Mutations in a minibinder designed against Arabidopsis makorin

The surface considered here is a patch of loops and helices on the E3 ubiquitin-protein ligase makorin (MKRN) of Arabidopsis thaliana, where nonpolar side chains lie among polar and charged ones. All structures and binding effects below were computed, not observed experimentally.

Target sequence: MSDRILCKFFVHGSCLKGENCEFSHDSKDPPNNVCTFYQKRICLYGSRCRYDHVRAASNLPLSSDSESLDRSISTTPSRHLQQQGDNNDGDKSSNVYCIHPREYPICSFAAAGDCPRGNQCPHMHGDLCNTCGKKCLHPFRPEEREEHTKECEKKQKHIEALKQSQDIECSVCLDRILSKATPGERKFGLLTECDHPFCIQCIRNWRSSAPVSGMDVNSTLRACPICRKLSYFVVPSVVWYSSPEEKKEIIDIYKAKLRSIDCKHFNFGNGNCPFGASCFYKHAYSDGHLEEVVLRHLGSQEGETVITDSIRLSEFLGGLQIF

Starting binder sequence: SKVTIRVTVEGDPEELERIALALRYLARELGLKVEVRIETDGKTITVRVEGSPEEVEFFLLLLEILAEKYGAKVTVEIEES

Modelled complex:
């Protein structure tokens, strides 16, 4: 039983109360602020903890609290160690039980971008997020740090993509695509097989143009107006890409959206889709299992999925046997 | 997320009935809301299509190829609803 608790201001040479101090100035007296979370090996504050990290007298980690025979350990995060002693001085609050570091809130002003108190703020400031420049990363909540970092980087990539997209001009009309009058006009029409930028309207008009007599309709309509590479689909997007990886992401997101929609031509296995393995829609049978992708043997020997270079509407209509 | 377009198809009166029949069939197979009407001049089909942008784009590609097969002229307008 200890009747006195060591004054930590005395230990640091900063106690102003001298002989009138309510705490012991005898360095032999034990401190009262032992961290119970450290005793259980779950304190995450490390050197930032306000409580003393004192190991049990036993040789082994506290695999259980049943070793309470060690009286040298105060296991109290005392919830009410000195609350009844509300000593008007306020300094006694530093002797409260250990609050686990994860439970400390960060300063909301610093997290929002700027704390008016600066270095004199009494609240914990979060770690700096290098992406948004705000002190919003809680030092002891790694799950929140990871979630913010992931969302912040995603948001920043989208903002950067929008900025880079502002100056992109359509290869046909030469207008800046994102400067068009309506939201429906402010879309790119991506071609999967080339990197020429088009506004959605110009590439749609190109694909709807009447071909010169005697030309193959699919080779004219589905070819890029600039480089003549065939692309089976136009992928709409509100942003342009700056890398092949970003292009693939845009295409994959669009495919994933369409793959949630059952293909009407496949019709749960009862129909024939003119796009086959190249179709972006879902090819599921009525029991829910997906069609196995079968490569079409149109001269490819490389073992990749081969997309048919063209699909004519006349071939499609002939397969329907309605005309 | 849905768009509505109006398509005007001008062509040979003898082929317009075939075009109209094909368009109604394609709309049924694609599950699109399509209204096909042969106008009183007998030379024009008006088509109104409602669907997702992707579905409408696919229909327009099919319509363009069908119209080329029958020598028809196609004009497309975006309707704001």
């Amino acid at each position: 039983m200890s009747d006195r608790i060591l004054c930590k201001f005395f230990v640091h040479g900063s106690c102003l109360k001298g002989e009138n101090c309510e705490f012991s100035h005898d360095s032999k007296d034990p401190p009262n602020n032992v961290c119970t979370f450290y005793q259980k090996r779950i304190c995450l504050y490390g050197s930032r903890c306000r409580y003393d990290h004192v190991r049990a007298a036993s040789n082994l980690p506290l695999s259980s609290d049943s070793e309470s025979l060690d009286r040298s350990i105060s296991t109290t995060p005392s919830r009410h160690l000195q609350q009844q002693g509300d000593n008007n001085d306020g300094d006694k609050s530093s002797n409260v039980y250990c609050i686990h570091p994860r439970e400390y809130p960060i300063c909301s002003f610093a997290a929002a971008g700027d704390c008016p108190r600066g270095n004199q703020c009494p609240h914990m400031h979060g770690d700096l997020c290098n992406t948004c420049g705000k002190k919003c990363l809680h030092p002891f909540r790694p799950e929140e740090r990871e979630e913010h970092t992931k969302e912040c980087e995603k948001k920043q990539k989208h903002i950067e993509a929008l900025k880079q997209s502002q100056d992109i001009e359509c290869s046909v009309c030469l207008d800046r695509i994102l400067s068009k009058a309506t939201p429906g006009e402010r879309k790119f029409g991506l071609l999967t097989e080339c990197d020429h930028p088009f506004c959605i309207q110009c590439i749609r008009n190109w694909r709807s143009s009447a071909p010169v007599s005697g030309m193959d309709v699919n080779s004219t309509l589905r070819a890029c107006p600039i480089c003549r590479k065939l692309s089976y689909f136009v992928v709409p997007s509100v942003v342009w890409y700056s890398s092949p990886e970003e292009k693939k992401e845009i295409i994959d997101i669009y495919k994933a959206k369409l793959r949630s929609i059952d293909c009407k031509h496949f019709n749960f296995g009862n129909g024939n889709c003119p796009f086959g393995a190249s179709c972006f829609y879902k090819h599921a049978y009525s029991d829910g299992h997906l069609e196995e992708v079968v490569l079409r043997h149109l001269g490819s020997q490389e073992g990749e999925t081969v997309i048919t270079d063209s699909i004519r509407l006349s071939e499609f209509l002939g397969g329907l046997q309605i005309f | 997320s849905k768009v509505t377009i109006r398509v005007t198809v001008e062509g040979d009166p003898e082929e317009l009935e075939r075009i109209a029949l094909a368009l109604r069939y394609l709309a049924r197979e694609l599950g699109l809301k399509v209204e096909v009407r042969i106008e009183t001049d007998g030379k024009t089909i008006t088509v109104r299509v409602e669907g997702s942008p992707e579905e409408v784009e696919f229909f327009l590609l099919l319509l363009e190829i069908l119209a080329e097969k029958y020598g028809a002229k196609v004009t497309v307008e975006i309707e704001e609803s």

The 81-residue starting binder, which could not be placed reliably on the target, served as the first lead. Each variant was built from the current lead and compared with it. All mutations are in the binder, and residues numbered above 81 belong to the target.

(1) R37T/E77V replaced charged residues in strands 2 and 4, neither of which had an assignable target partner. The variant was predicted to bind as poorly as the current lead and was set aside. Threonine and valine generally suit strands, but no dependable binding mode emerged.

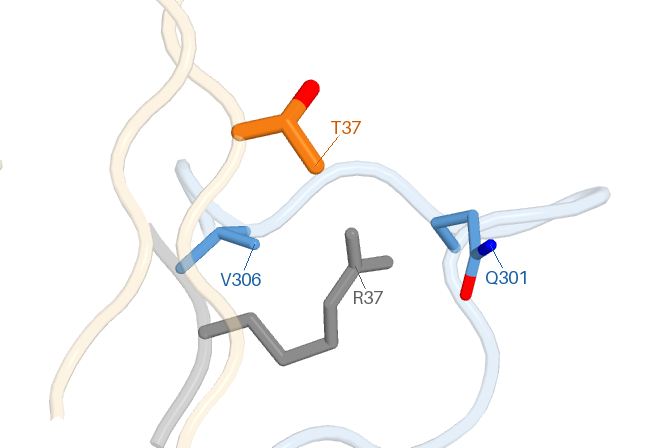
R37T is shown near target Gln301 and Val306 (blue), with the old side chain (gray) overlaid on the pose of the new one (orange). Dashes in these pictures mark polar contacts in a single prediction; only those that persist from model to model count as bonds in the text.

(2) L61M changed a helix 2 leucine that had no established contacts. Engineered into the current lead, the mutation left predicted binding equally poor and was not kept. The more flexible methionine did not by itself define an interface.

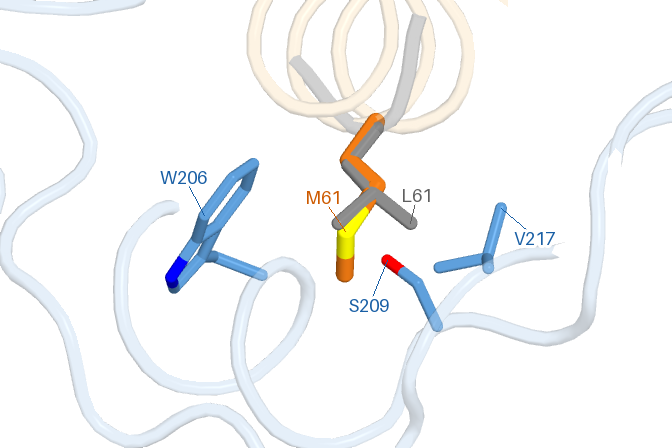
L61M is shown, old binder overlaid on the new pose, with target Trp206, Ser209 and Val217.

(3) E54N removed a negative charge from helix 2, where Glu54 had no defined partner. It was a neutral change for modelled binding, which remained poor. The binder's placement was still uncertain, and Glu54 was retained.

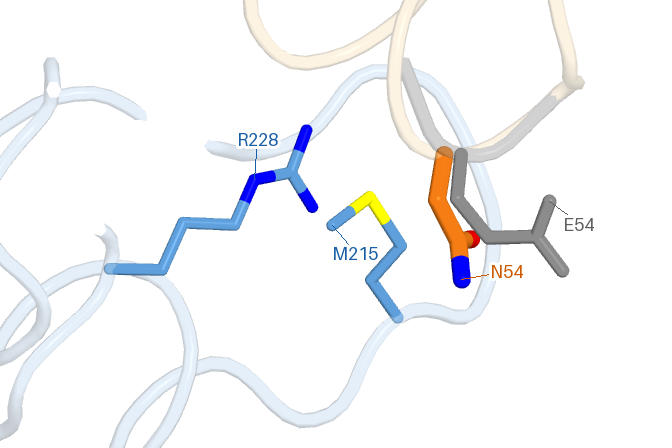
E54N is shown in an overlay with target Met215 and Arg228.

(4) L21E/Y25F/G31D/E57A/F58W altered two positions in helix 1, one in the following loop and two in helix 2, all without reliable contacts. Predicted affinity rose sharply, and the variant became the current lead. In the now defined pose, Trp58 lay against target Trp206, Thr220, Pro225 and Arg228 and formed a hydrogen bond to the Pro225 backbone. Glu21 and Phe25 met target Leu174, with Phe25 also reaching Ser171, while Asp31 grazed Arg228 and Ala57 grazed Met215. Tryptophan offers a broad ring and a hydrogen-bond donor that phenylalanine lacks, making it a plausible anchor, although no single mutation could be credited.

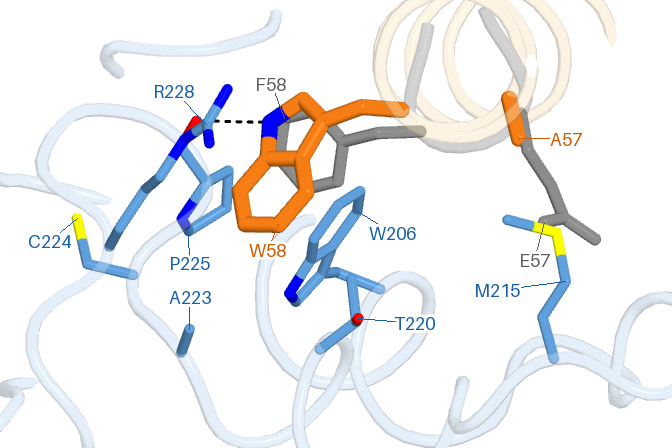
F58W and E57A are shown in an overlay with target Trp206, Met215, Thr220, Pro225 and Arg228.

(5) L66N/K69F changed helix 2. Leu66 had rested on target Val172 and Cys173, while Lys69 had touched Cys173 and formed a salt bridge with Asp175, close to the like charge of Lys180. Computed binding strength fell far below that of the current lead, and the variant was dropped. The binder adopted a different pose, with Asn66 hydrogen-bonded to target Tyr281 and Phe69 against Cys263, Lys264, His265, Phe275 and Tyr281. Losing both a nonpolar contact and a charge pair probably undermined the earlier site.

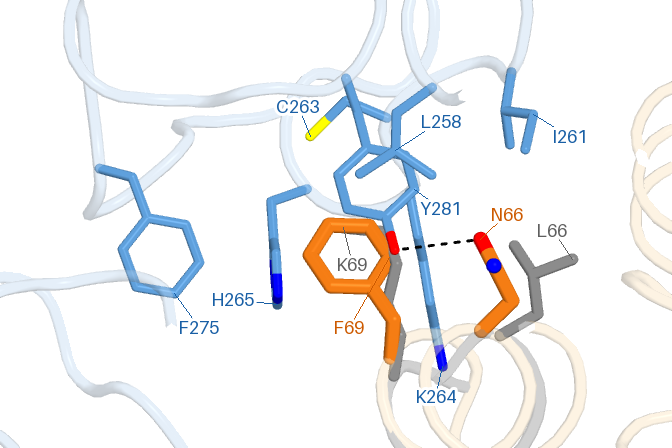
K69F and L66N are shown in an overlay with target Cys263, Lys264, His265, Phe275 and Tyr281.

(6) L30K/W58S replaced Leu30 of helix 1, which contacted target Ile226, and Trp58, which spanned the patch around Trp206 and Pro225. The variant was predicted to bind far less tightly and was discarded. No reliable pose remained. Serine is presumably too small to fill the space of the indole ring, though a charge introduced beside Ile226 may also have contributed.

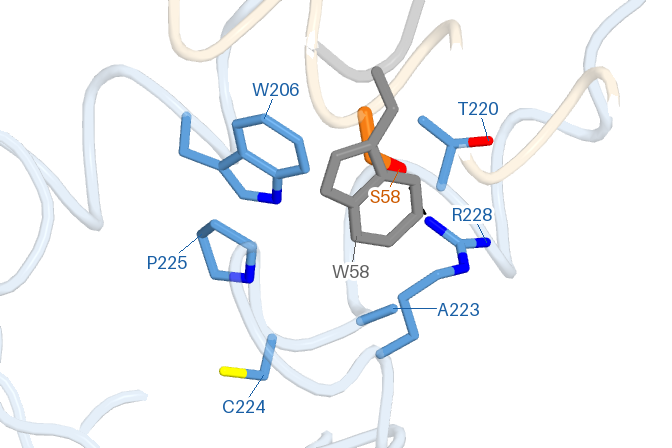
W58S is shown with target Trp206, Thr220, Pro225 and Arg228.

(7) E17K/E68K reversed one charge in each helix, at positions without persistent target contacts. Together the mutations tightened predicted binding, and both were carried forward. Neither lysine engaged the target steadily, although binder Leu62 gained a contact with target Pro225. A longer-range electrostatic effect was possible, but the contacts did not clearly explain the gain.

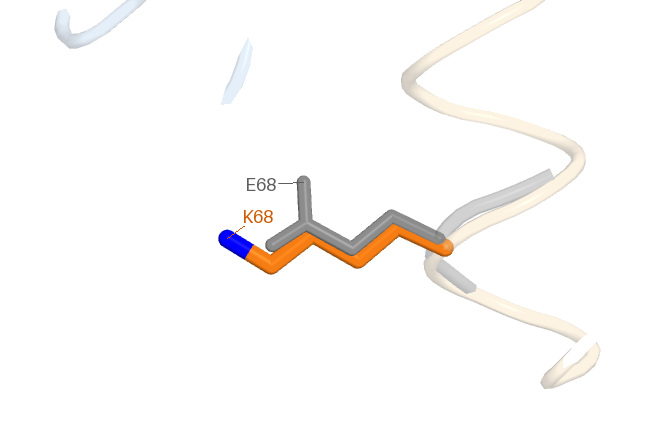
E68K is shown, with no target residue close enough to draw.

(8) D31G/K68E restored two starting residues. Asp31 had only brushed target Arg228, and Lys68 had no steady partner. The pair was roughly neutral for modelled binding and was not adopted. Neither new residue made lasting contact, but the pose shifted: Glu54 replaced Glu55 in a salt bridge with target Arg228, Trp58 exchanged Thr220 for Met215 and Ala223, and Glu21 left Leu174. These changes may have offset one another.

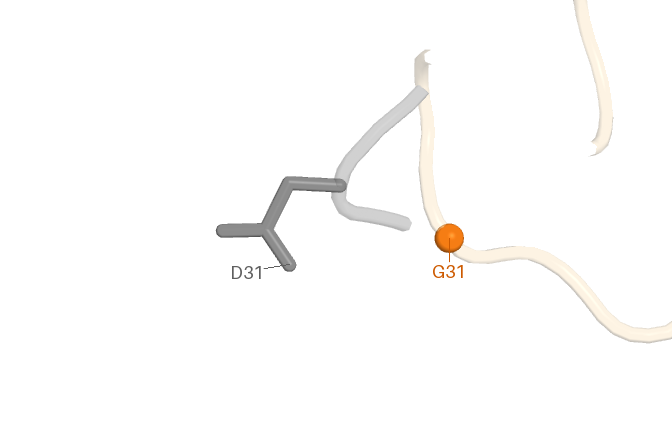
D31G is shown, with no target residue within drawing distance.

(9) I65Y/L66Y/Y70K changed a cluster in helix 2. Ile65 had lain against target Cys202, Asn205 and Trp206, Leu66 had covered Val172 and Cys173, and Tyr70 had hydrogen-bonded to Asp175. Predicted affinity dropped steeply, and the current lead stood. The binder could no longer be placed with confidence. The tyrosines may have been too bulky for sites that fitted aliphatic side chains, although the effect of replacing Tyr70 could not be separated.

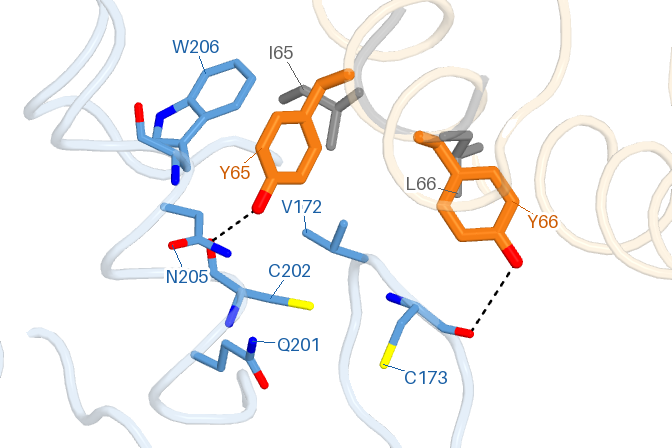
I65Y and L66Y are shown in an overlay with target Val172, Cys173, Cys202, Asn205 and Trp206.

(10) E21Y/A22P/W58F replaced Glu21, which touched target Leu174, Ala22, which touched Cys173 and Leu174, and Trp58, which hydrogen-bonded to Pro225. Modelled binding was far weaker than for the current lead, and the variant was rejected. The new side chains kept the same packing partners, but Phe58 lacked the hydrogen bond. In a shifted pose, Leu61 gained target Val212 and Met215, while Leu30, Glu55 and Leu62 lost Ile226, Arg228 and Pro225, respectively. Both the missing donor and proline's tendency to disrupt helices were plausible causes.

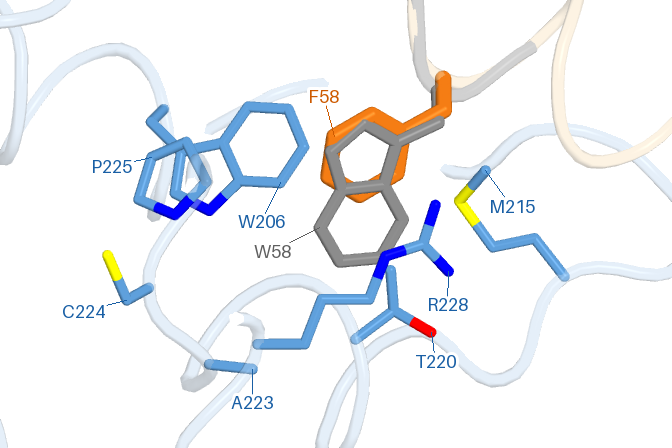
W58F is shown with target Trp206, Thr220, Pro225 and Arg228.

(11) L30F/D31G changed Leu30, seated on target Ile226, and Asp31, at the edge of Arg228. The variant was predicted to bind slightly less tightly and was not kept. Phe30 only skimmed target Pro225 and Ile226, and Gly31 had no steady partner. Binder Leu60, Leu61 and Glu64 gained contacts with Leu313, Val212 and the Gly303 backbone, but Glu21, Glu55 and Leu62 lost theirs with Leu174, Arg228 and Pro225. The rigid ring may have fitted less well than leucine.

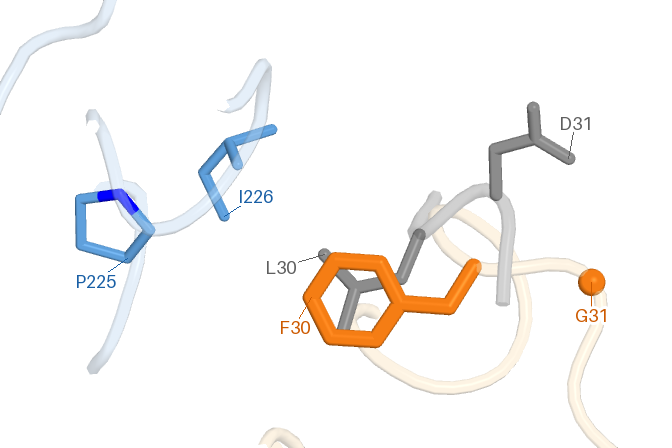
L30F and D31G are shown in an overlay with target Pro225 and Ile226.

(12) D31G/A57D/L61M replaced Asp31, marginally touching target Arg228, Ala57, against Val212, and Leu61, against Trp206. The mutations slightly tightened predicted binding, and the variant became the current lead. Asp57 hydrogen-bonded to the Val212 backbone and contacted Val212 and Met215, while Met61 reached Trp206, Pro211 and Thr220. Gly31 made no steady contact, the pose shifted, and the salt bridge from binder Glu55 to Arg228 was lost. Methionine, which had not helped in variant 2, may have needed an established interface, though its share of the gain was not isolated.

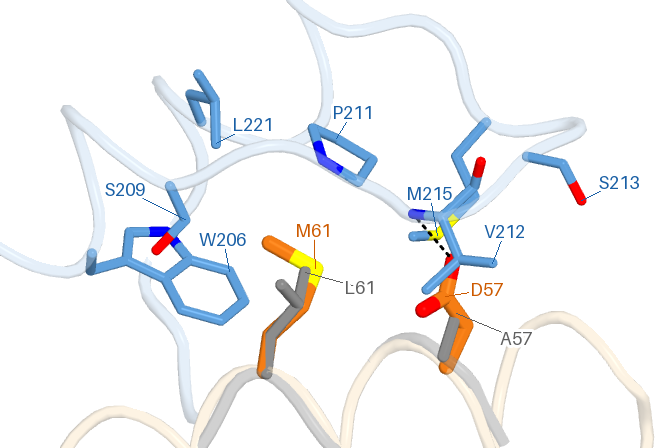
L61M and A57D are shown with target Trp206, Pro211, Val212 and Met215.

(13) F25W/D57A/M61L enlarged Phe25, which covered target Ser171 and Leu174, and reverted Asp57 and Met61, which lay by Val212 and Trp206. The combination was about neutral for computed binding and was not retained. Trp25 touched Leu174 and hydrogen-bonded to the Ser171 backbone. Ala57 and Leu61 both met Val212 and Met215, with Leu61 still on Trp206. Binder Glu55 regained its salt bridge with Arg228, although binder Lys33 brought a like charge against that arginine. The new polar contacts may have balanced the lost Asp57 hydrogen bond.

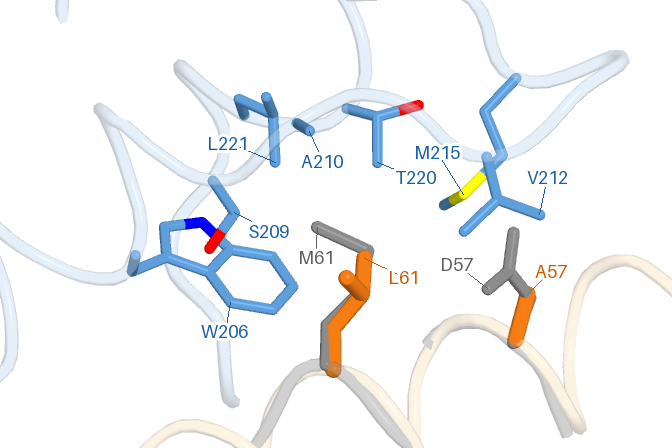
M61L and D57A are shown with target Trp206, Val212, Met215 and Thr220.

(14) F25N removed the helix 1 ring that lay over target Ser171 and Leu174. Predicted affinity stayed about the same, and Phe25 was kept. Asn25 still touched Leu174, while binder Glu29 gained Ile226 and Trp58 gained Ala223. An aromatic side chain therefore appeared dispensable at position 25.

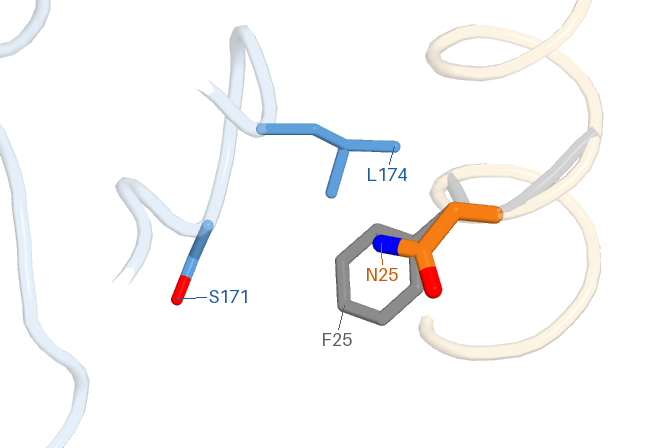
F25N is shown with target Ser171 and Leu174.

The best design overall was variant 12, which differed from the start by E17K/L21E/Y25F/E57D/F58W/L61M/E68K. It had a confidently modelled interface and far better predicted binding than the starting binder.

Final binder sequence: SKVTIRVTVEGDPEELKRIAEALRFLARELGLKVEVRIETDGKTITVRVEGSPEEVDWFLMLLEILAKKYGAKVTVEIEES

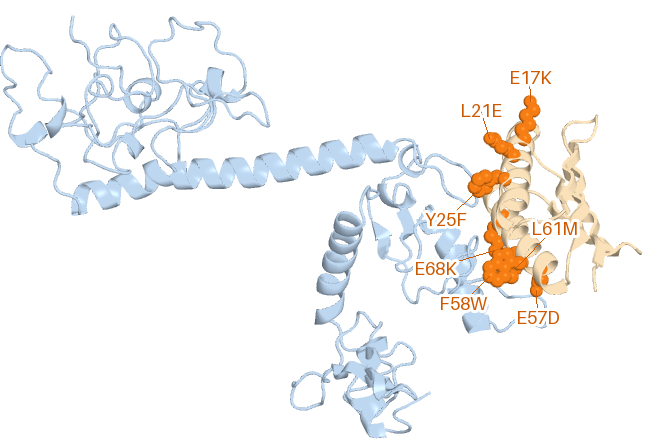
The final complex is shown with the target in pale blue, the binder in pale orange and side chains that differ from the start as orange spheres.

The predictions favored a binder whose helix 2 laid nonpolar side chains around target Trp206. Position 58 was best served by tryptophan, which combined broad packing with a hydrogen bond to the Pro225 backbone. It was supported by methionine or leucine at 61 and by aliphatic Leu62, Ile65 and Leu66, which extended the interface to target Val172 and Cys173. Helix 1 contributed a small Ala22 against Cys173 and Leu174, and Leu30 against Ile226, while binder Arg18 and Lys69 paired with target Asp175. Positions 25, 31, 57 and 68 tolerated alternatives. The changes to avoid, all inferred from combined mutations, were smaller residues at 58, tyrosines at 65 and 66, a polar residue at 66 together with loss of the Lys69 charge, proline within helix 1, and lysine or, more mildly, phenylalanine at 30.